Target: protein-export protein SecB from Burkholderiales.

Target sequence: MQDKTCNIVAQYVQALYATAHVRPYENKSQVSNAVSVELTSEALEHPGHHRVELSVTVEATNEEGVLCFEAGAALEAIVAHANLTDEELAAMLERQIPGLLIGNIRAAISTATMQTGYGPITLPPLSGEQLLALARKKTGE

Starting antibody Fv (each chain numbered sequentially; H: marks heavy-chain residues, L: light-chain residues, and SecB residues have no prefix): VH: QVQLVQSGAEVKKPGASVKVSCKASGYYFRYRDMNWVRQAPGQGLEWMGEIKAKNGDTYYDEKFQGRVTMTRDTSISTAYMELSRLRSDDTAVYYCARAASKTNYVIAYWGQGTTVTVSS VL: DIQMTQSPSFLSASVGDRVTITCRASQSISDKLAWYQQKPEKAPKRLIYKASILLSGVPSRFSGSGSGTEFTLTISSLQPEDFATYYCQQFETSRPTFGQGTKLEIK

Co-folded model of the target and the binder:
Amino acid sequence: MQDKTCNIVAQYVQALYATAHVRPYENKSQVSNAVSVELTSEALEHPGHHRVELSVTVEATNEEGVLCFEAGAALEAIVAHANLTDEELAAMLERQIPGLLIGNIRAAISTATMQTGYGPITLPPLSGEQLLALARKKTGE
Amino acid sequence: QVQLVQSGAEVKKPGASVKVSCKASGYYFRYRDMNWVRQAPGQGLEWMGEIKAKNGDTYYDEKFQGRVTMTRDTSISTAYMELSRLRSDDTAVYYCARAASKTNYVIAYWGQGTTVTVSS
Amino acid sequence: DIQMTQSPSFLSASVGDRVTITCRASQSISDKLAWYQQKPEKAPKRLIYKASILLSGVPSRFSGSGSGTEFTLTISSLQPEDFATYYCQQFETSRPTFGQGTKLEIK
Repeated sequence: MQDKTCNIVAQYVQALYATAHVRPYENKSQVSNAVSVELTSEALEHPGHHRVELSVTVEATNEEGVLCFEAGAALEAIVAHANLTDEELAAMLERQIPGLLIGNIRAAISTATMQTGYGPITLPPLSGEQLLALARKKTGE
Repeated sequence: QVQLVQSGAEVKKPGASVKVSCKASGYYFRYRDMNWVRQAPGQGLEWMGEIKAKNGDTYYDEKFQGRVTMTRDTSISTAYMELSRLRSDDTAVYYCARAASKTNYVIAYWGQGTTVTVSS
Repeated sequence: DIQMTQSPSFLSASVGDRVTITCRASQSISDKLAWYQQKPEKAPKRLIYKASILLSGVPSRFSGSGSGTEFTLTISSLQPEDFATYYCQQFETSRPTFGQGTKLEIK
């Protein structure tokens, strides 16, 4: 009997930041926030292990197209898996595992931005499919 | 403040290679893309390609495919552009450049430029 | 690949003149066009964002217009410091493309 397994065996914040490029008081026009998502996975030398990284960036851009503020978080998960088909593994790495990470990233960005002149910023809840869709937009066409 | 500081001018012979560096500061380098643009004397701006700092993925303009290699070292926030098999028409100023944001692709930040002269 | 065609390639004009530079895209880019000024031995400096929005510190004699495939940059009364090369850039796609440039020279 084949036991199919897929577990997060380690999880950590790889990056967390919040940076103002324009002092809030000196900005003269309205800002709007945009969210960027980047999802990557990489097979590790340890057989049956992948590193999944979900990174989310929030950017506040004014009406002149000037980036006034940015904040972001990158979470990495080490995933141990066994007896998955290629299709099953791809689904886990691209949807299910990122879906488990988004809550932590939302909390990290909310906390990092809470006391800034551009915050607080809280991301809406996103499904794995919504995350994948946002990550695909980066490719441009 | 976002700053892009490039390596100094280079003089090369035809057939050689040149590697230009671009040190970034004022933003989180690993999660941004870097563009390279060149400009021959009296000529226009020519996009060469880009590199994603996070994983090193590159996208080159067809004109430079096979001769250009873009790399980066995230530990020192530095991007590199190497052009091989140099010809006299590769004489140009080479710029690193960054888009305004991850979703706004207008080029908003430029390095100071690196003059590469290829002479026999 | 979105190609950008600028005209004219060269423009000779006097201080006080009104000049117009055009840029045409090979397909619609809505308002995703920027204009740059470049002086000798300097990196390009952005003047106009989204076809018509002047950046802070850019003199009001500069204006931009257009949408879709046709765009113009206008300088209403040339000053000595305006003699430079001008470029358009589309940013509809993540792969930027530039017009070939317009060199504006003093007559």

All structures and outcomes described here were computed, and none came from a binding experiment.

## Round 1: H:Ser101→Lys

The starting design served as the first template, the running best against which a swap was judged. H:Ser101, in CDR-H3, only grazed Glu59 and Leu67 of SecB. It was replaced with lysine, a much longer side chain ending in a positive charge.

The variant was inferior by the score, and the template kept its serine. The lysine variant could not be placed on SecB with confidence, so there were no new contacts to explain the result. One possibility is that the space between Glu59 and Leu67 did not suit a long, charged residue, despite the nearby acid.

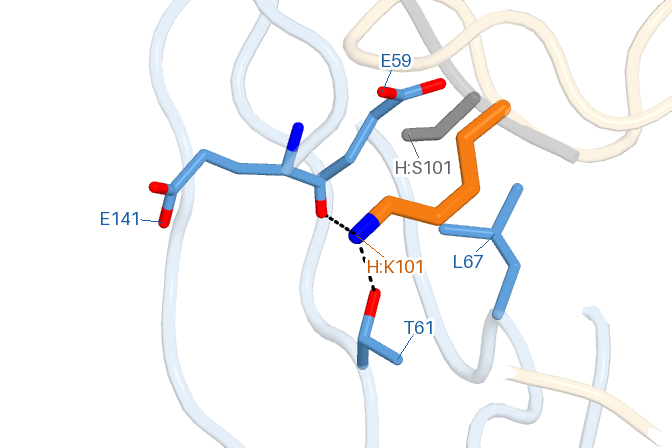
H:Ser101→Lys, with the old side chain in gray, the new one in orange, and SecB Glu59, Thr61, Leu67 and Glu141 in blue. Each close-up shows one of several predicted models, with close polar atoms joined by dashes; the discussion ignores those that don't recur across predictions.

## Round 2: H:Lys102→Tyr

The next residue of CDR-H3, H:Lys102, lay against Ser36, Thr57 and Glu59 on the strands of SecB. It also formed a salt bridge with Glu38 and a backbone hydrogen bond with Glu59. This swap put a neutral, aromatic tyrosine in its place.

By the score, tyrosine was inferior to lysine, and it was dropped. No reliable model of the complex emerged. Lysine can lay its flexible hydrocarbon stem along a surface while its charged tip reaches an acid, and a rigid ring may have been unable to fill either role here.

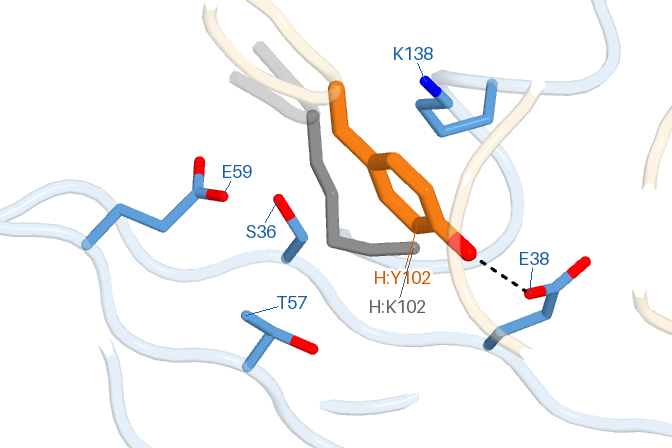
H:Lys102→Tyr beside SecB Ser36, Glu38, Thr57, Glu59 and Lys138.

## Round 3: H:Lys102→Gln

The same lysine, with its stem on Ser36, Thr57 and Glu59 and its charge paired with Glu38, was changed to glutamine. Glutamine is also flexible and polar, but it is somewhat shorter and uncharged.

This variant too proved inferior by the score, leaving the template unchanged. Its position on SecB was uncertain, so the cause could only be inferred. Flexibility and hydrogen bonding were apparently not enough, which suggested that lysine's charge, its reach, or both mattered on this acidic surface.

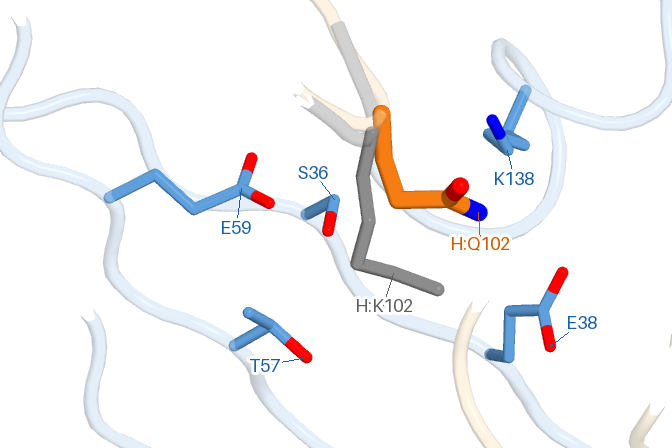
H:Lys102→Gln with Ser36, Glu38, Thr57, Glu59 and Lys138 of SecB.

## Round 4: H:Lys102→Thr

Threonine, which is short and branches close to the backbone, was tried in place of H:Lys102. The lysine had stretched across Ser36, Thr57 and Glu59 and reached Glu38.

The score put the threonine variant down as inferior, and lysine stayed. Again there was no trustworthy bound arrangement to inspect. An aromatic ring, an amide and a small alcohol had each fallen short, consistent with a preference for the long, positively charged side chain that none of them supplied.

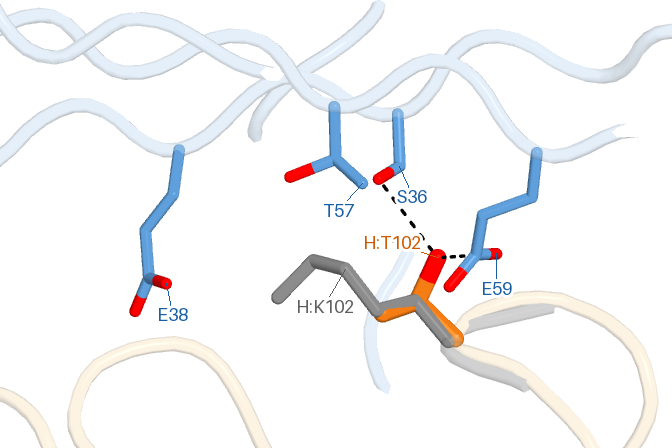
H:Lys102→Thr near SecB Ser36, Glu38, Thr57 and Glu59.

## Round 5: H:Ser101→Thr

H:Ser101, in only glancing contact with Glu59 and Leu67, was exchanged for threonine. The swap kept the hydroxyl and added a methyl group.

The result was far superior by the score, and the H:Thr101 design became the template. Threonine packed against Glu59 and Leu67, which serine had merely brushed. The methyl probably filled a small gap between the SecB strand and the adjoining loop, and the branched side chain may also have steadied CDR-H3. Together with the lysine result in round 1, this suggested a site suited to a modest gain in bulk.

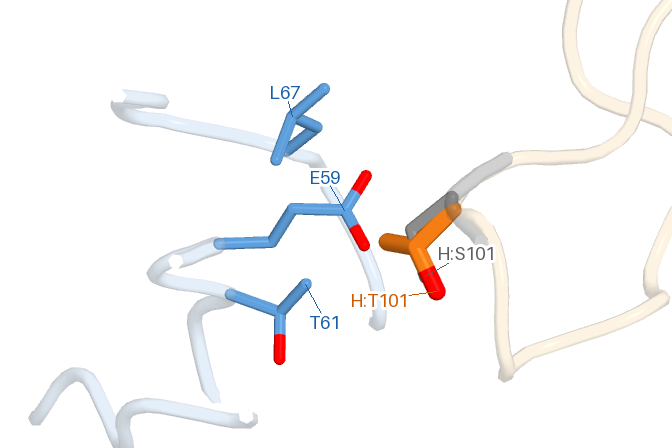
H:Ser101→Thr with SecB Glu59, Thr61 and Leu67.

## Round 6: H:Ala100→Leu

H:Ala100, also in CDR-H3, lightly touched Gly65 and Leu67 in a loop of SecB. It was swapped for the larger, hydrophobic leucine.

Leucine was superior by the score and was carried forward with H:Thr101. It rested against Gly65, Val66 and Leu67. Elsewhere, H:Arg98 gained a salt bridge with Glu70, and L:Arg46 gained a hydrogen bond to the backbone of Gly65, while H:Thr101 stopped packing against Leu67. Leucine likely covered nonpolar loop surface that alanine was too short to reach. The changes around it hinted that the neighbouring interface had resettled, which may have contributed.

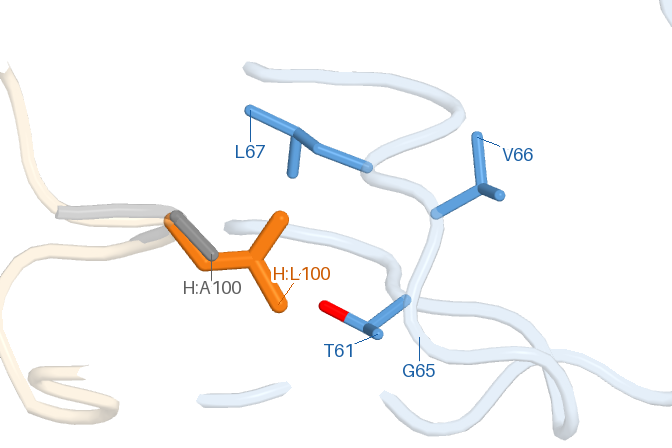
H:Ala100→Leu alongside Thr61, Gly65, Val66 and Leu67 of SecB.

## Round 7: H:Lys52→Tyr

In the template, H:Lys52 of CDR-H2 made a salt bridge with Glu38. In the starting model it had sat near the like charge of SecB Lys138. Here it was replaced with tyrosine.

By the score this design was superior, so H:Tyr52 joined the template. The tyrosine hydrogen-bonded to Glu38 and also packed against it. The gain came despite the loss of the salt bridges from H:Arg30 to Glu53 and from H:Lys102 to Glu38, and of the packing of H:Tyr31 on Ala15. Tyrosine may have suited the site because it engaged Glu38 without bringing a positive charge near Lys138. The result also implied that the pairing of H:Lys102 with Glu38 was dispensable, at least with this tyrosine present.

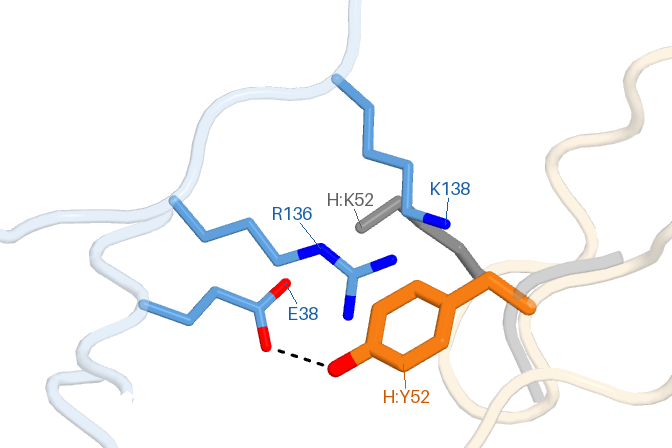
H:Lys52→Tyr with SecB Glu38, Arg136 and Lys138.

## Round 8: H:Arg30→Phe

H:Arg30 of CDR-H1 had formed salt bridges with Glu53 and Glu76 in the starting design, but in the current template it only skimmed Gln14 and Glu53. It was changed to phenylalanine.

Variant and template were about level by the score, and arginine was retained. Phenylalanine found no stable contact with SecB, although the adjacent H:Tyr31 picked up packing against Tyr17. The arginine seemed to be contributing little by this stage, and the ring offered nothing evident in its place.

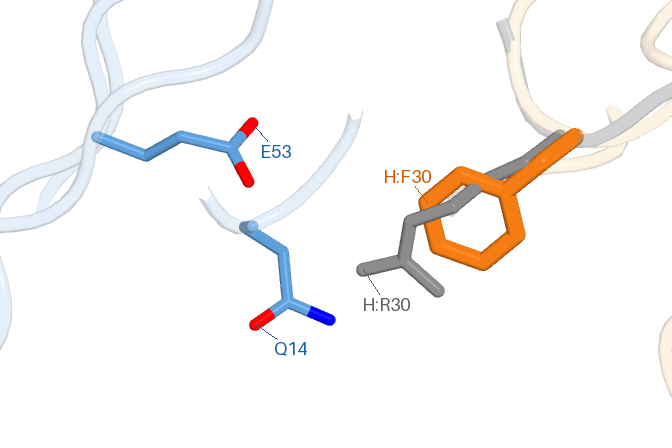
H:Arg30→Phe near SecB Gln14 and Glu53.

## Round 9: H:Tyr31→Leu

H:Tyr31, in CDR-H1, lay over Glu53, Ser55 and Ala74 and hydrogen-bonded to Glu53. The swap to leucine kept hydrophobic bulk but removed the ring and its hydroxyl.

Leucine was neither superior nor inferior by the score, so the template stood. The new side chain made only faint contact with Tyr17, Glu38, Ser55 and Thr57. H:Arg30 regained its salt bridge with Glu53, while H:Arg32 lost its bridge with Glu70. The restored pairing with Glu53 may have offset the losses, but the contacts did not fully explain why looser packing cost so little.

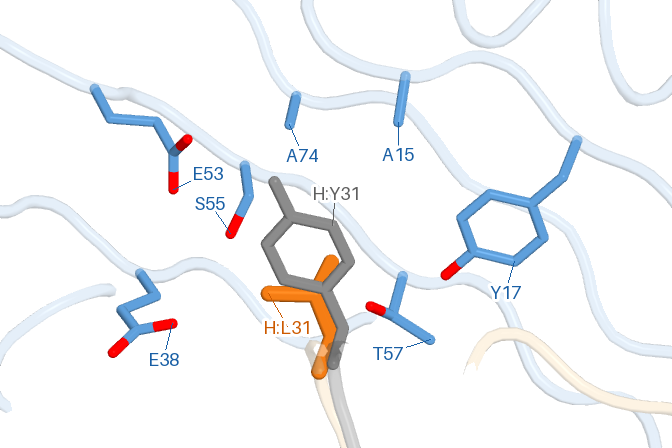
H:Tyr31→Leu among SecB Ala15, Tyr17, Glu38, Glu53, Ser55, Thr57 and Ala74.

## Round 10: H:Tyr52→Trp

H:Tyr52 engaged Glu38 through packing and a hydrogen bond. It was replaced with tryptophan, a larger aromatic residue that can also donate a hydrogen bond.

The larger ring came out inferior by the score and was not adopted. Tryptophan kept the same interactions with Glu38 and added packing on Thr40. H:Arg30 paired with Glu53, and H:Tyr31 settled against Ala15 and Tyr17, but H:Lys54 lost its salt bridge with Glu38. The bulkier ring may have crowded that lysine away from the acid. Whatever the cause, the added contacts did not translate into a better prediction.

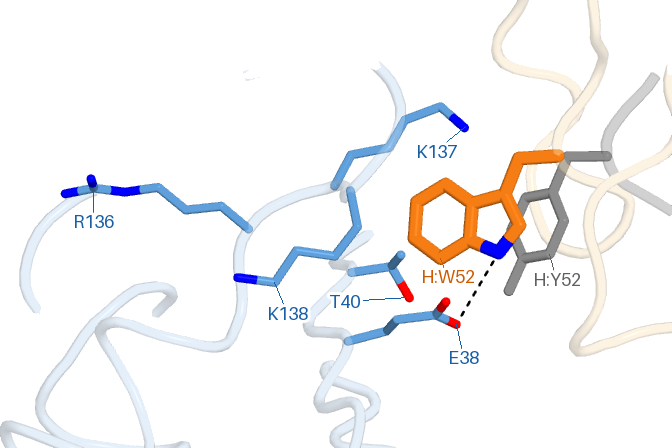
H:Tyr52→Trp with Glu38, Thr40, Arg136, Lys137 and Lys138 of SecB.

## Round 11: H:Arg30→His

H:Arg30, still in marginal contact with Gln14 and Glu53, was swapped for histidine, a shorter, polar and mostly neutral residue.

The score was essentially unchanged, as was the template. Like phenylalanine, histidine had no lasting contact with SecB. With such different side chains performing alike, this position probably carried little of the interface in this template.

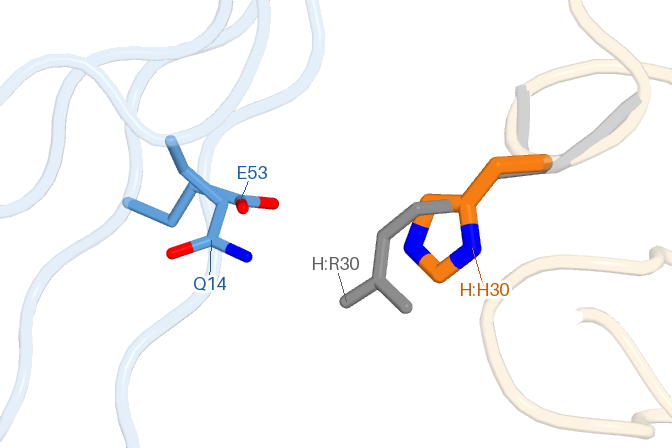
H:Arg30→His beside SecB Gln14 and Glu53.

## Round 12: H:Arg32→Leu

H:Arg32 of CDR-H1 formed salt bridges with Glu59 and Glu70, both on SecB strands. The swap replaced its charged side chain with nonpolar leucine.

This design was inferior by the score and was set aside. Leucine scarcely reached either glutamate, and no new contacts appeared elsewhere. A hydrocarbon side chain offers carboxylates no polar partner, so the likely cost was leaving these acids beside a greasy residue with nothing to make up for the lost bridges.

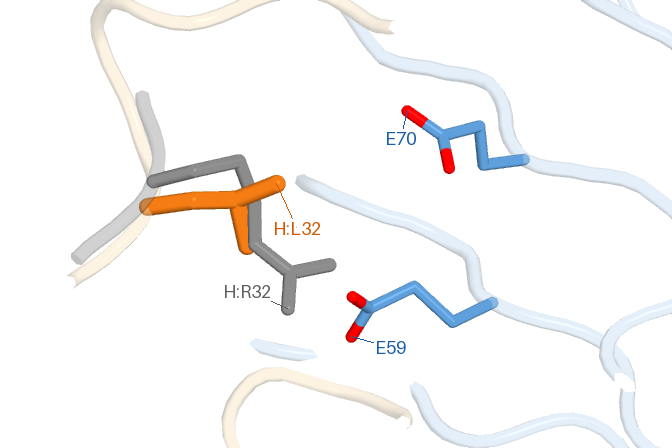
H:Arg32→Leu with SecB Glu59 and Glu70.

## Round 13: H:Arg32→Asn

The arginine that bridged Glu59 and Glu70 was next changed to asparagine, which is short, neutral and polar.

By the score, asparagine was on a par with arginine, and the template kept H:Arg32. Asparagine itself made only slight contact with the glutamates. However, H:Arg98 gained a salt bridge with Glu59, and H:Leu100 packed against Thr61 and Val66, which it did not do in the current template. A charge at heavy-chain position 32 therefore did not appear essential. A small polar residue may have been tolerated where leucine was not because it suited the acidic surroundings and let H:Arg98 take over.

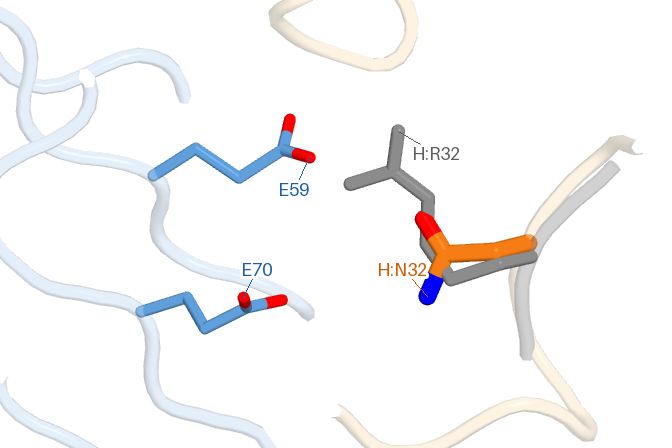
H:Arg32→Asn next to Glu59 and Glu70 of SecB.

## Round 14: H:Asp33→Leu

H:Asp33, in CDR-H1, had no consistent contact with SecB. Replacing it with leucine removed a negative charge and added nonpolar surface.

The two designs were comparable by the score, and the swap was not carried forward. Leucine just brushed Gly140, near the end of the SecB chain. The position probably lay too far from the main contact surface for this change to matter.

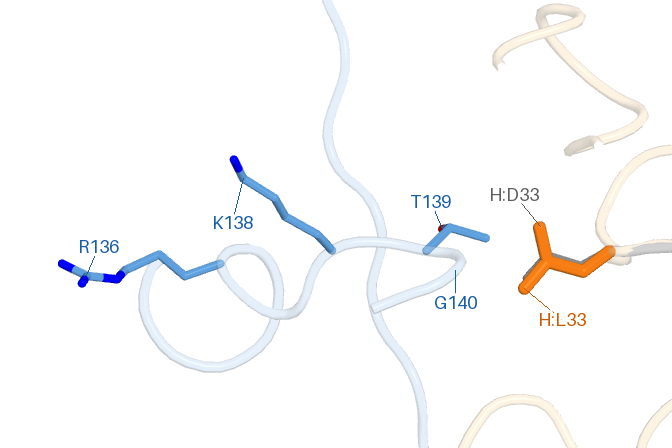
H:Asp33→Leu with SecB Arg136, Lys138, Thr139 and Gly140.

## The final design and what SecB favored

The best design overall was the template from round 7, carrying H:Ser101→Thr, H:Ala100→Leu and H:Lys52→Tyr. It was far superior to the start by the score, and its interface was predicted with confidence.

Final sequence: VH: QVQLVQSGAEVKKPGASVKVSCKASGYYFRYRDMNWVRQAPGQGLEWMGEIYAKNGDTYYDEKFQGRVTMTRDTSISTAYMELSRLRSDDTAVYYCARALTKTNYVIAYWGQGTTVTVSS VL: DIQMTQSPSFLSASVGDRVTITCRASQSISDKLAWYQQKPEKAPKRLIYKASILLSGVPSRFSGSGSGTEFTLTISSLQPEDFATYYCQQFETSRPTFGQGTKLEIK

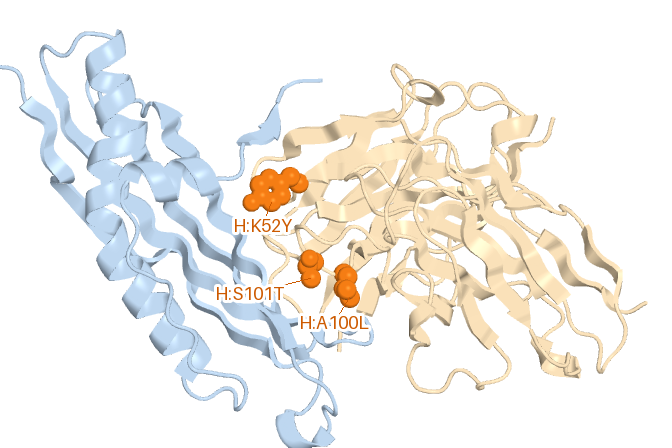
The whole final complex, with SecB in pale blue, the Fv in pale orange, and the side chains that differ from the start as orange spheres.

The predictions favored a CDR-H3 fitted closely to the SecB strands and the loop beside them. That meant hydrophobic H:Leu100 on Gly65 and Leu67, compact and branched H:Thr101 on Glu59, and long, positive H:Lys102 across Ser36, Thr57 and Glu59. Next to Glu38 they favored H:Tyr52, a neutral, hydrogen-bonding ring of moderate size.

Around this core, H:Lys54 paired with Glu38 and Glu53, H:Arg98 with Glu70, and H:Arg32 with Glu59 and Glu70, although polar asparagine served about as well as H:Arg32. H:Tyr28 covered Ala15 and Tyr17, while L:Arg46, L:Tyr49 and L:Ile53 met the loop at Glu64 and Gly65. Of these supporting residues only H:Arg32 was varied, so the roles of the others rested on modelled contacts alone. The swaps tried at H:Arg30, H:Tyr31 and H:Asp33 made little difference.

On the heavy chain, the predictions argued against lysine at position 101, tyrosine, glutamine or threonine at 102, a ring as large as tryptophan at 52, and nonpolar leucine facing the acids at 32.